# Varying a minibinder against a nuclear transport factor 2 family protein

The target is a nuclear transport factor 2 family protein from an Anaerolineales bacterium.

Target sequence: MHFRRFATFVFILALTAACAPSASKPSADEVEKAEQAVYDYFVGGAEGKVVIMLETSAIFPQDTPDEVREYLESELPEAPQEAVESYIERNTQPGKLSSDMQLDADFILVPAEEIYQITSQPDWDTLLTQTYEGAHGYTVFSRVGFNDTLDQAVVYVGNVAAPLMGAGYYYLMEKKNGQWIITEQVMVWIS

Starting minibinder sequence: PRELTSFNFDLREGVGVELVLAIRAGDLDKARAEAEKAQENVDSFSPSNQESLARARAWLAEQ

Structure prediction before any mutation:
Amino acid sequence: MHFRRFATFVFILALTAACAPSASKPSADEVEKAEQAVYDYFVGGAEGKVVIMLETSAIFPQDTPDEVREYLESELPEAPQEAVESYIERNTQPGKLSSDMQLDADFILVPAEEIYQITSQPDWDTLLTQTYEGAHGYTVFSRVGFNDTLDQAVVYVGNVAAPLMGAGYYYLMEKKNGQWIITEQVMVWIS
Amino acid sequence: PRELTSFNFDLREGVGVELVLAIRAGDLDKARAEAEKAQENVDSFSPSNQESLARARAWLAEQ
């Protein structure tokens, strides 16, 4: 009686097809893993200690979502709307990078307050190097905005190496052949 | 902005790149020229960029 009709096998095949919608909308774990791969693009393979600010930054906290969208659409014209909206949504709240993050780098997450105590001093780049096992400056990340297929990303990255050696960028990135590459960028501040 | 980045520039107003790059290159004559050019339009900048320009000009005056 358990195989009276071909309809039973059709239902089984339909159930396997219905179990595939996860391929069109990424899970939180897939997004987190993709985010770590984007961060690893910027710091992976670094020689020596990398200081990364614990708190995420979207760089312009006083901008409204509409102001951020307008700027990104103007300066990153190839950015897909999904990635821009994901960037805005994921950076609406203050955030922190995870201590469980896996990067191909010898890195340390340092609270912004500790970084600012160091950078408020003259010759702070020497002090930072002495404090953090030879690190050269620090890096700041936003949360990464993704399209639904996790192959296009929008991110803010700031790098500060010395008192007069810093810049911040918005990046549009694309995953090609399993590798993230930058396809557009705009410098948003320089020091 | 922290004291150690006392003249970082928000680039959305089209000011700061050539000035900062000249300072980084040690081309102080070019840096002073760029600072004077920016100063001619200073009233059009945000308060943050006005302060950054003033700090850069003060720093250049000490060189």

All structures and binding outcomes here come from computation, and none has been measured.

## The binder's N-terminal loop

The first step is Leu4Val, made on the starting design, which serves as the baseline. The binder's Leu4 sits in a loop and only grazes the target's Pro163. The predicted change in binding is negligible, so the baseline stays. Valine rests more fully against Pro163, but this small nonpolar contact seems to add little.

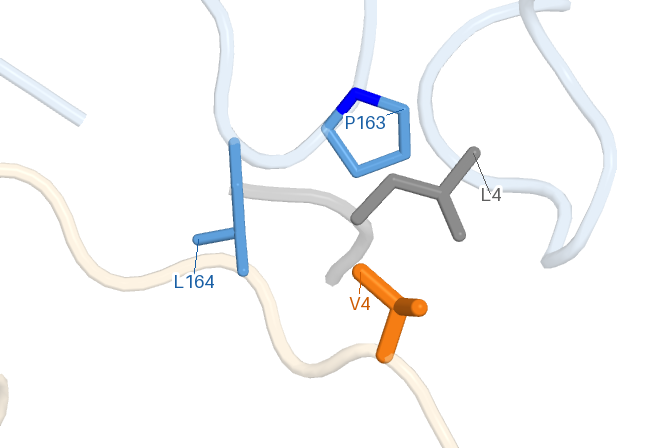
Leu4Val beside target Pro163 and Leu164, with the old side chain in gray, the new one in orange and target residues in blue. Throughout, dashed lines are the polar contacts of just the one model drawn; the text counts only contacts that most of the models share.

Next comes Arg12Ala. Farther along the binder's loop, Arg12 lies against the target's Phe60 and Tyr71 and forms a salt bridge with its Asp63. The mutation sharply weakens predicted affinity and is dropped. The variant cannot be placed reliably on the target, so its contacts are unknown. A methyl group presumably replaces neither the charge pairing nor the long surface that arginine offers to aromatic rings.

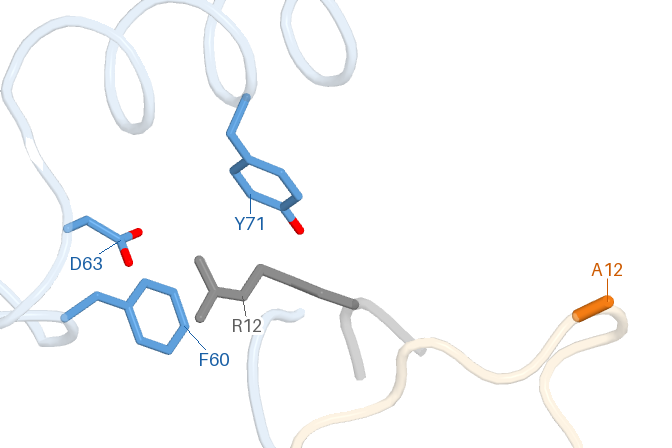
Arg12Ala laid onto the earlier design's pose, with target Phe60, Asp63 and Tyr71.

Arg12Gln puts a neutral, polar side chain in place of the same arginine, the partner of target Phe60, Asp63 and Tyr71. This binder underperforms the baseline in predicted binding and is set aside, though it loses less than the alanine variant. Its placement is also uncertain. Glutamine keeps some length and can form hydrogen bonds, which may soften the loss, but it cannot make a salt bridge.

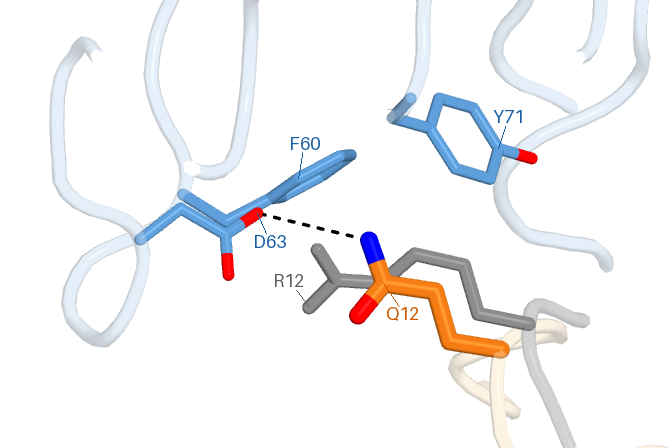
Arg12Gln with target Phe60, Asp63 and Tyr71.

Leu4His returns to the binder leucine that brushes target Pro163, this time with a polar ring. The variant is predicted to preserve affinity, and the baseline is unchanged. Histidine finds no lasting partner on the target. Since leucine, valine and histidine fare alike, position 4 probably contributes little in this baseline.

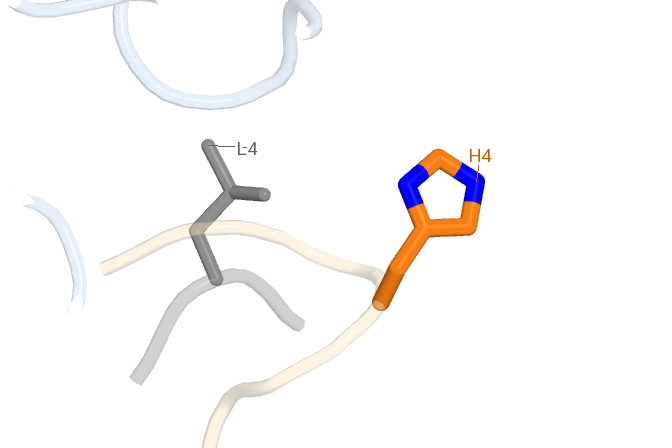
Leu4His, with no target residue near enough to be drawn.

## The helix and loop around target Ile190

Arg24Leu alters the binder's first helix. Arg24 donates hydrogen bonds to the backbone of target Leu164, Gly166 and Ser191, and leans on Met165 and Ile190. In terms of predicted binding, the mutation is a long step backward, and it is discarded. No dependable bound structure emerges. Leucine is nonpolar and has no side-chain donors, so it likely leaves those backbone oxygens without their partner.

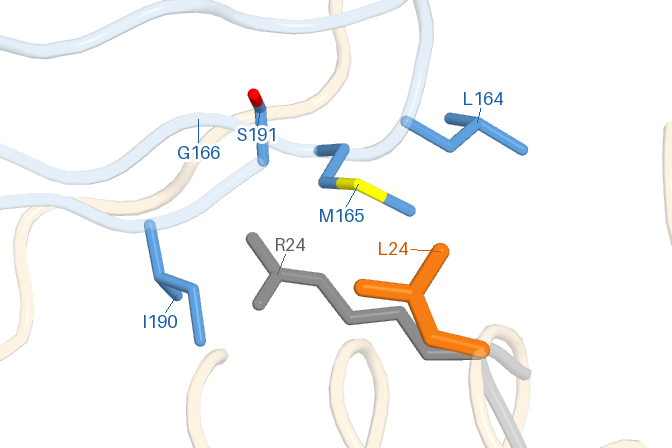
Arg24Leu laid onto the earlier design's pose, with target Leu164, Met165, Gly166, Ile190 and Ser191.

Phe9Pro changes a binder loop residue whose main chain forms a hydrogen bond with the main chain of target Ile190, in a strand. The computed result is a large decrease in binding, so phenylalanine stays. Where the variant would sit is unclear. Proline lacks an amide hydrogen and restricts backbone rotation, and either property could disrupt the pairing of loop and strand.

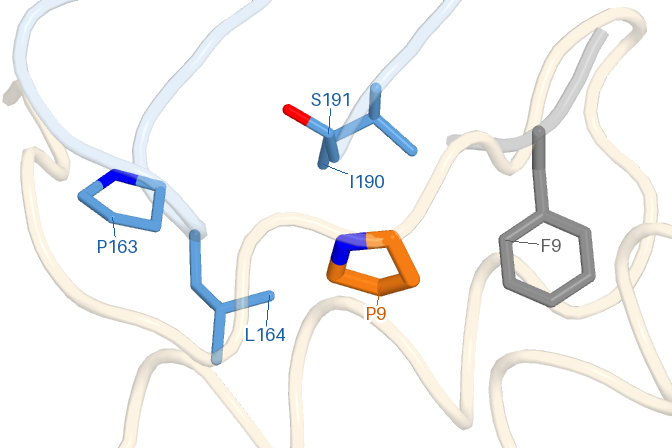
Phe9Pro laid onto the earlier design's pose, with target Pro163, Leu164, Ile190 and Ser191.

Arg12Leu offers a hydrophobic side chain where the binder's arginine meets target Phe60 and Tyr71 and pairs with Asp63. It greatly weakens modelled affinity and is not kept. Again the binding arrangement is unresolved. Leucine might seem suited to aromatic neighbors, but the result suggests that nonpolar bulk cannot stand in for arginine's reach and charge.

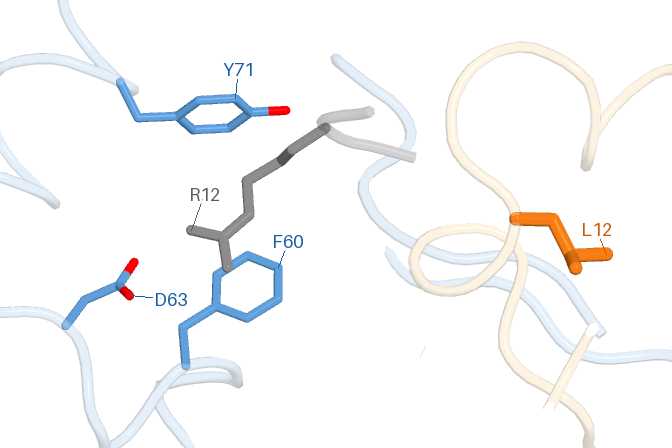
Arg12Leu laid onto the earlier design's pose, with target Phe60, Asp63 and Tyr71.

Thr5Pro acts near the binder's N-terminus, where Thr5 makes only glancing contact with target Pro163. The binder carrying it outperforms the baseline in predicted binding and becomes the new baseline. Pro5 settles against target Leu164. Its nonpolar ring suits a leucine neighbor, and its rigidity may help hold the loop in place. Unlike position 9, this position has no backbone hydrogen bond to the target to lose.

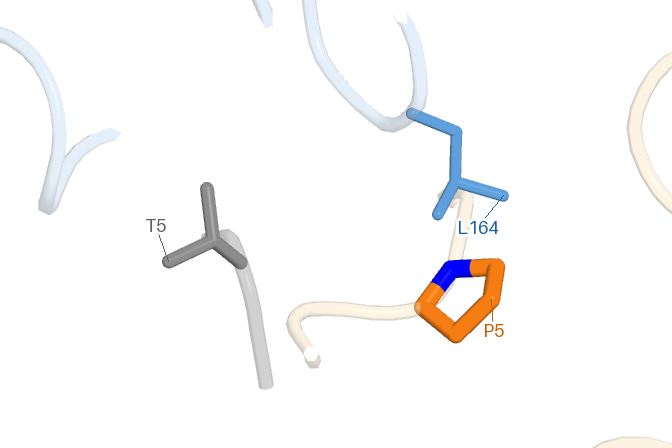
Thr5Pro next to target Leu164.

Arg24Ser is made on the baseline that now carries Pro5. Here the binder's Arg24 still bonds to the backbone of target Leu164, Gly166 and Ser191, while lying along Leu164 and Ile190. The variant is predicted to lower affinity severely and is dropped. Its position on the target cannot be established. Serine can donate a hydrogen bond, but is probably far too short to reach across this site.

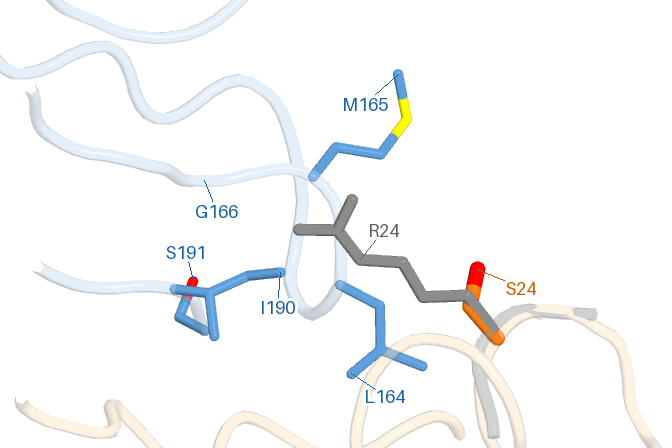
Arg24Ser with target Leu164, Met165, Gly166, Ile190 and Ser191.

Leu11Met exchanges one hydrophobic residue for another in the binder's loop. Leu11 nestles against the target strand from Met187 through Val188 and Trp189 to Ile190, and makes a backbone hydrogen bond with Val188. For predicted binding this is a major setback, so leucine remains.

Methionine keeps all these contacts, and the binder's Phe7 even gains a backbone hydrogen bond to target Ser191. The contacts therefore do not explain the loss. One possibility is that branched leucine fits this surface better than a longer, more flexible chain.

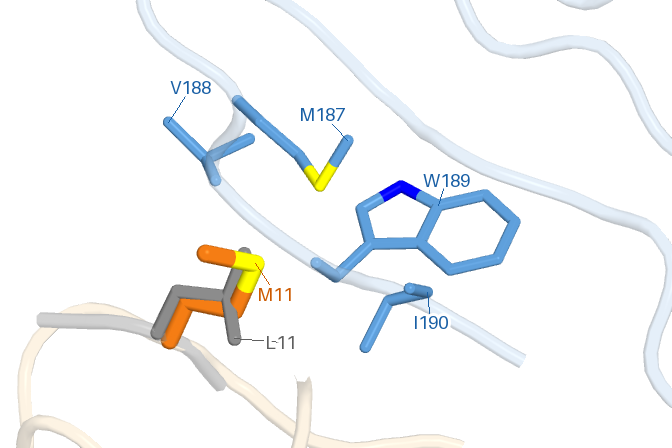
Leu11Met against target Met187, Val188, Trp189 and Ile190.

## The hydrophobic surface from target Met187 to Leu164

Val17Leu lengthens a side chain on the binder's first helix, where Val17 only just reaches target Ile190. Computed binding increases, and Leu17 joins Pro5 in the baseline. The leucine lightly touches target Met187 as well as Ile190. The added contact is modest, so some of the benefit may come from leucine's greater preference for helices.

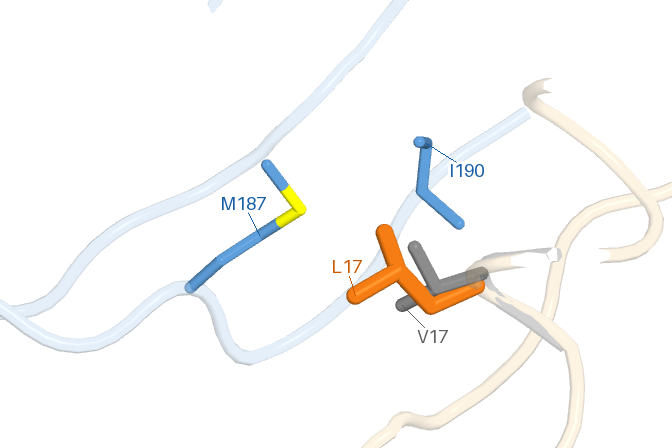
Val17Leu with target Met187 and Ile190.

Phe7Val shrinks a binder loop residue whose aromatic ring rests on target Leu164. The mutation improves predicted affinity and is carried forward along with Pro5 and Leu17.

Val7 itself only skims target Leu164, Ile190 and Ser191, but the binder's Val20 and Ile23 now both meet Leu164. The likely explanation is that removing the ring lets the helix close in on that leucine. A residue can give up contact of its own and still benefit the interface through its neighbors.

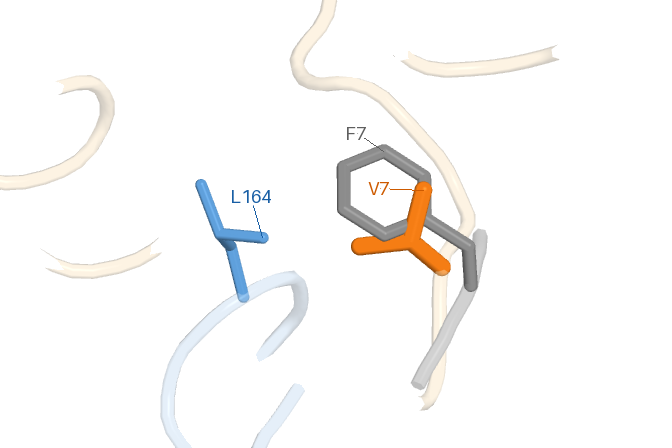
Phe7Val next to target Leu164.

Leu17Arg places a charge on the binder's helix, where Leu17 lies against target Met187 in the current baseline. This binder matches the baseline in modelled binding, and leucine is retained. Arginine contacts Met187 too, probably through its aliphatic stem. Both residues are longer than valine and more at home in a helix, which may matter more here than charge.

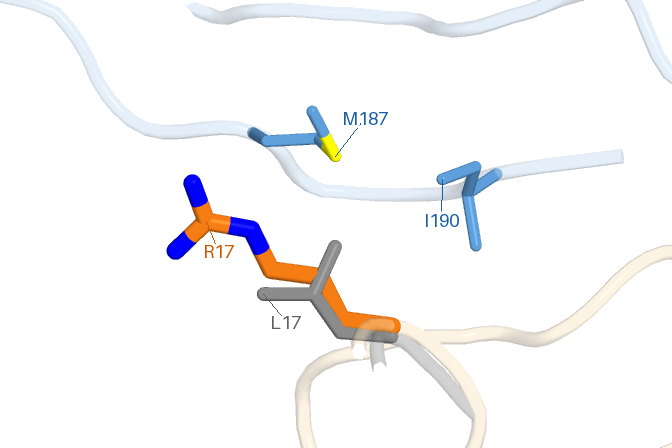
Leu17Arg with target Met187 and Ile190.

Arg24Gln tests a medium-length donor in place of the binder arginine that bonds to the backbone of target Leu164, Gly166 and Ser191 and flanks Leu164 and Ile190. The variant is predicted to lower affinity and is not adopted.

Glutamine keeps only the hydrogen bond to Leu164. The binder's Val20 also loses contact with target Leu164, and its Leu21 with target Ile190. The surviving bond may be why glutamine costs less than leucine or serine did on earlier baselines, while the other losses suggest that arginine also helps seat the helix.

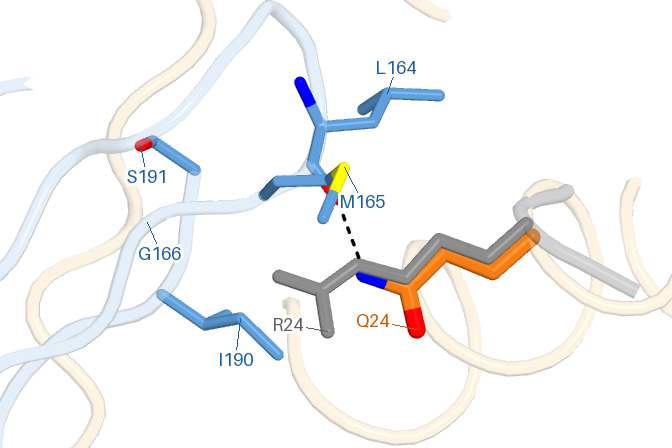
Arg24Gln with target Leu164, Met165, Gly166, Ile190 and Ser191.

Val20Ile adds a carbon to the binder helix residue that touches both target Leu164 and Ile190. In predicted binding it is a step back from the baseline, so valine stays. Isoleucine contacts Ile190 and Ser191 but no longer Leu164. The space appears to be sized for valine, with even a little extra bulk shifting the fit.

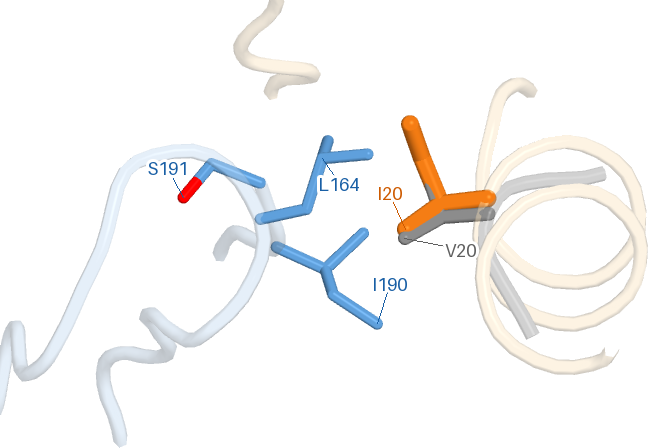
Val20Ile with target Leu164, Ile190 and Ser191.

Val20Leu moves the branch point outward on the same binder residue, between target Leu164 and Ile190. The computed decrease in binding is large, and the mutation is discarded. Like isoleucine, leucine trades Leu164 for Ser191, and now the binder's Pro5 and Ile23 lose Leu164 as well. Its wider tip probably wedges apart the cluster around that target residue.

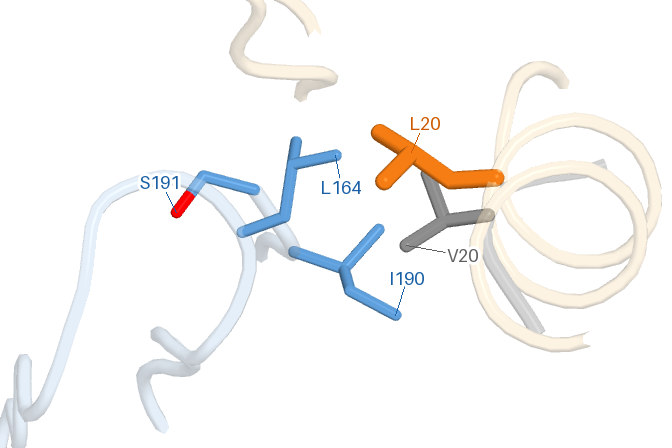
Val20Leu with target Leu164, Ile190 and Ser191.

## Loop contacts with target Phe60 and Leu164

Arg12Val puts a short, branched side chain in the binder's loop, where arginine still adjoins target Phe60 and Tyr71 and pairs with Asp63. It strongly weakens predicted affinity and is dropped. The modelled placement is too uncertain to read contacts from. Every replacement tried here removes the positive charge and shortens the side chain, so both features may be needed, although their effects cannot be separated.

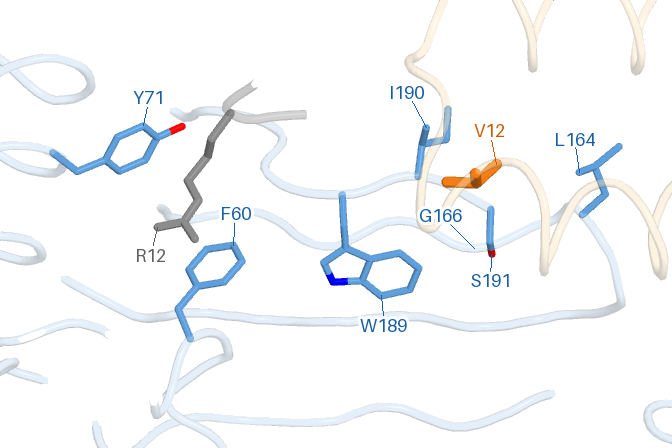
Arg12Val laid onto the earlier design's pose, with target residues including Phe60, Tyr71, Trp189 and Ile190.

Val7Met lengthens the binder loop residue that lightly touches target Leu164, Ile190 and Ser191. The resulting binder trails the baseline in predicted binding, and valine is kept. Methionine lies against Leu164, while the binder's Val20 and Ile23 lose their contact with it. This echoes the arrangement with phenylalanine, and supports the idea that a large residue at position 7 keeps the helix from Leu164.

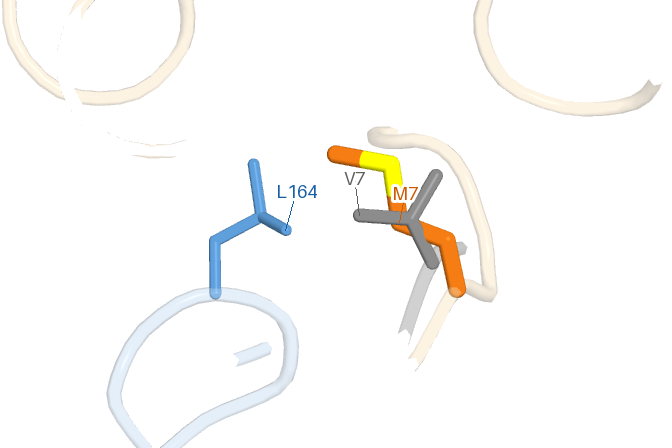
Val7Met next to target Leu164.

## The complete interface

The best design carries Thr5Pro, Phe7Val and Val17Leu. It is predicted to bind far better than the starting design, and its interface is modelled with confidence.

Final minibinder sequence: PRELPSVNFDLREGVGLELVLAIRAGDLDKARAEAEKAQENVDSFSPSNQESLARARAWLAEQ

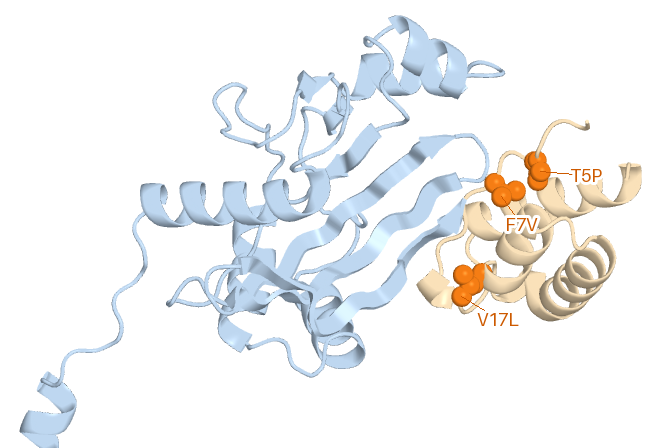
The whole final complex, with the target in pale blue, the binder in pale orange and the side chains that differ from the start as orange spheres.

The predictions favor arginine at binder positions 12 and 24. Arg12 pairs with target Asp63 beside Phe60 and Tyr71, and Arg24 bonds to the backbone of target Leu164, Gly166 and Ser191. Shorter, uncharged replacements are disfavored at both. Between these anchors, the binder's loop pairs with the target strand through the backbone of Phe9 and Leu11. The predictions argue against proline at 9 and prefer leucine to methionine at 11.

Around target Leu164, the predictions favor compact nonpolar side chains on the binder: proline at 5 and valine at 7 and 20, with Leu4 and Ile23 also touching that leucine and Leu21 resting on target Ile190. Beside target Met187, binder position 17 does well with leucine or arginine, and position 4 tolerated both replacements tried on the starting design. Extra bulk at 7 or 20 is best avoided, since it appears to keep the binder's helix from closing on target Leu164.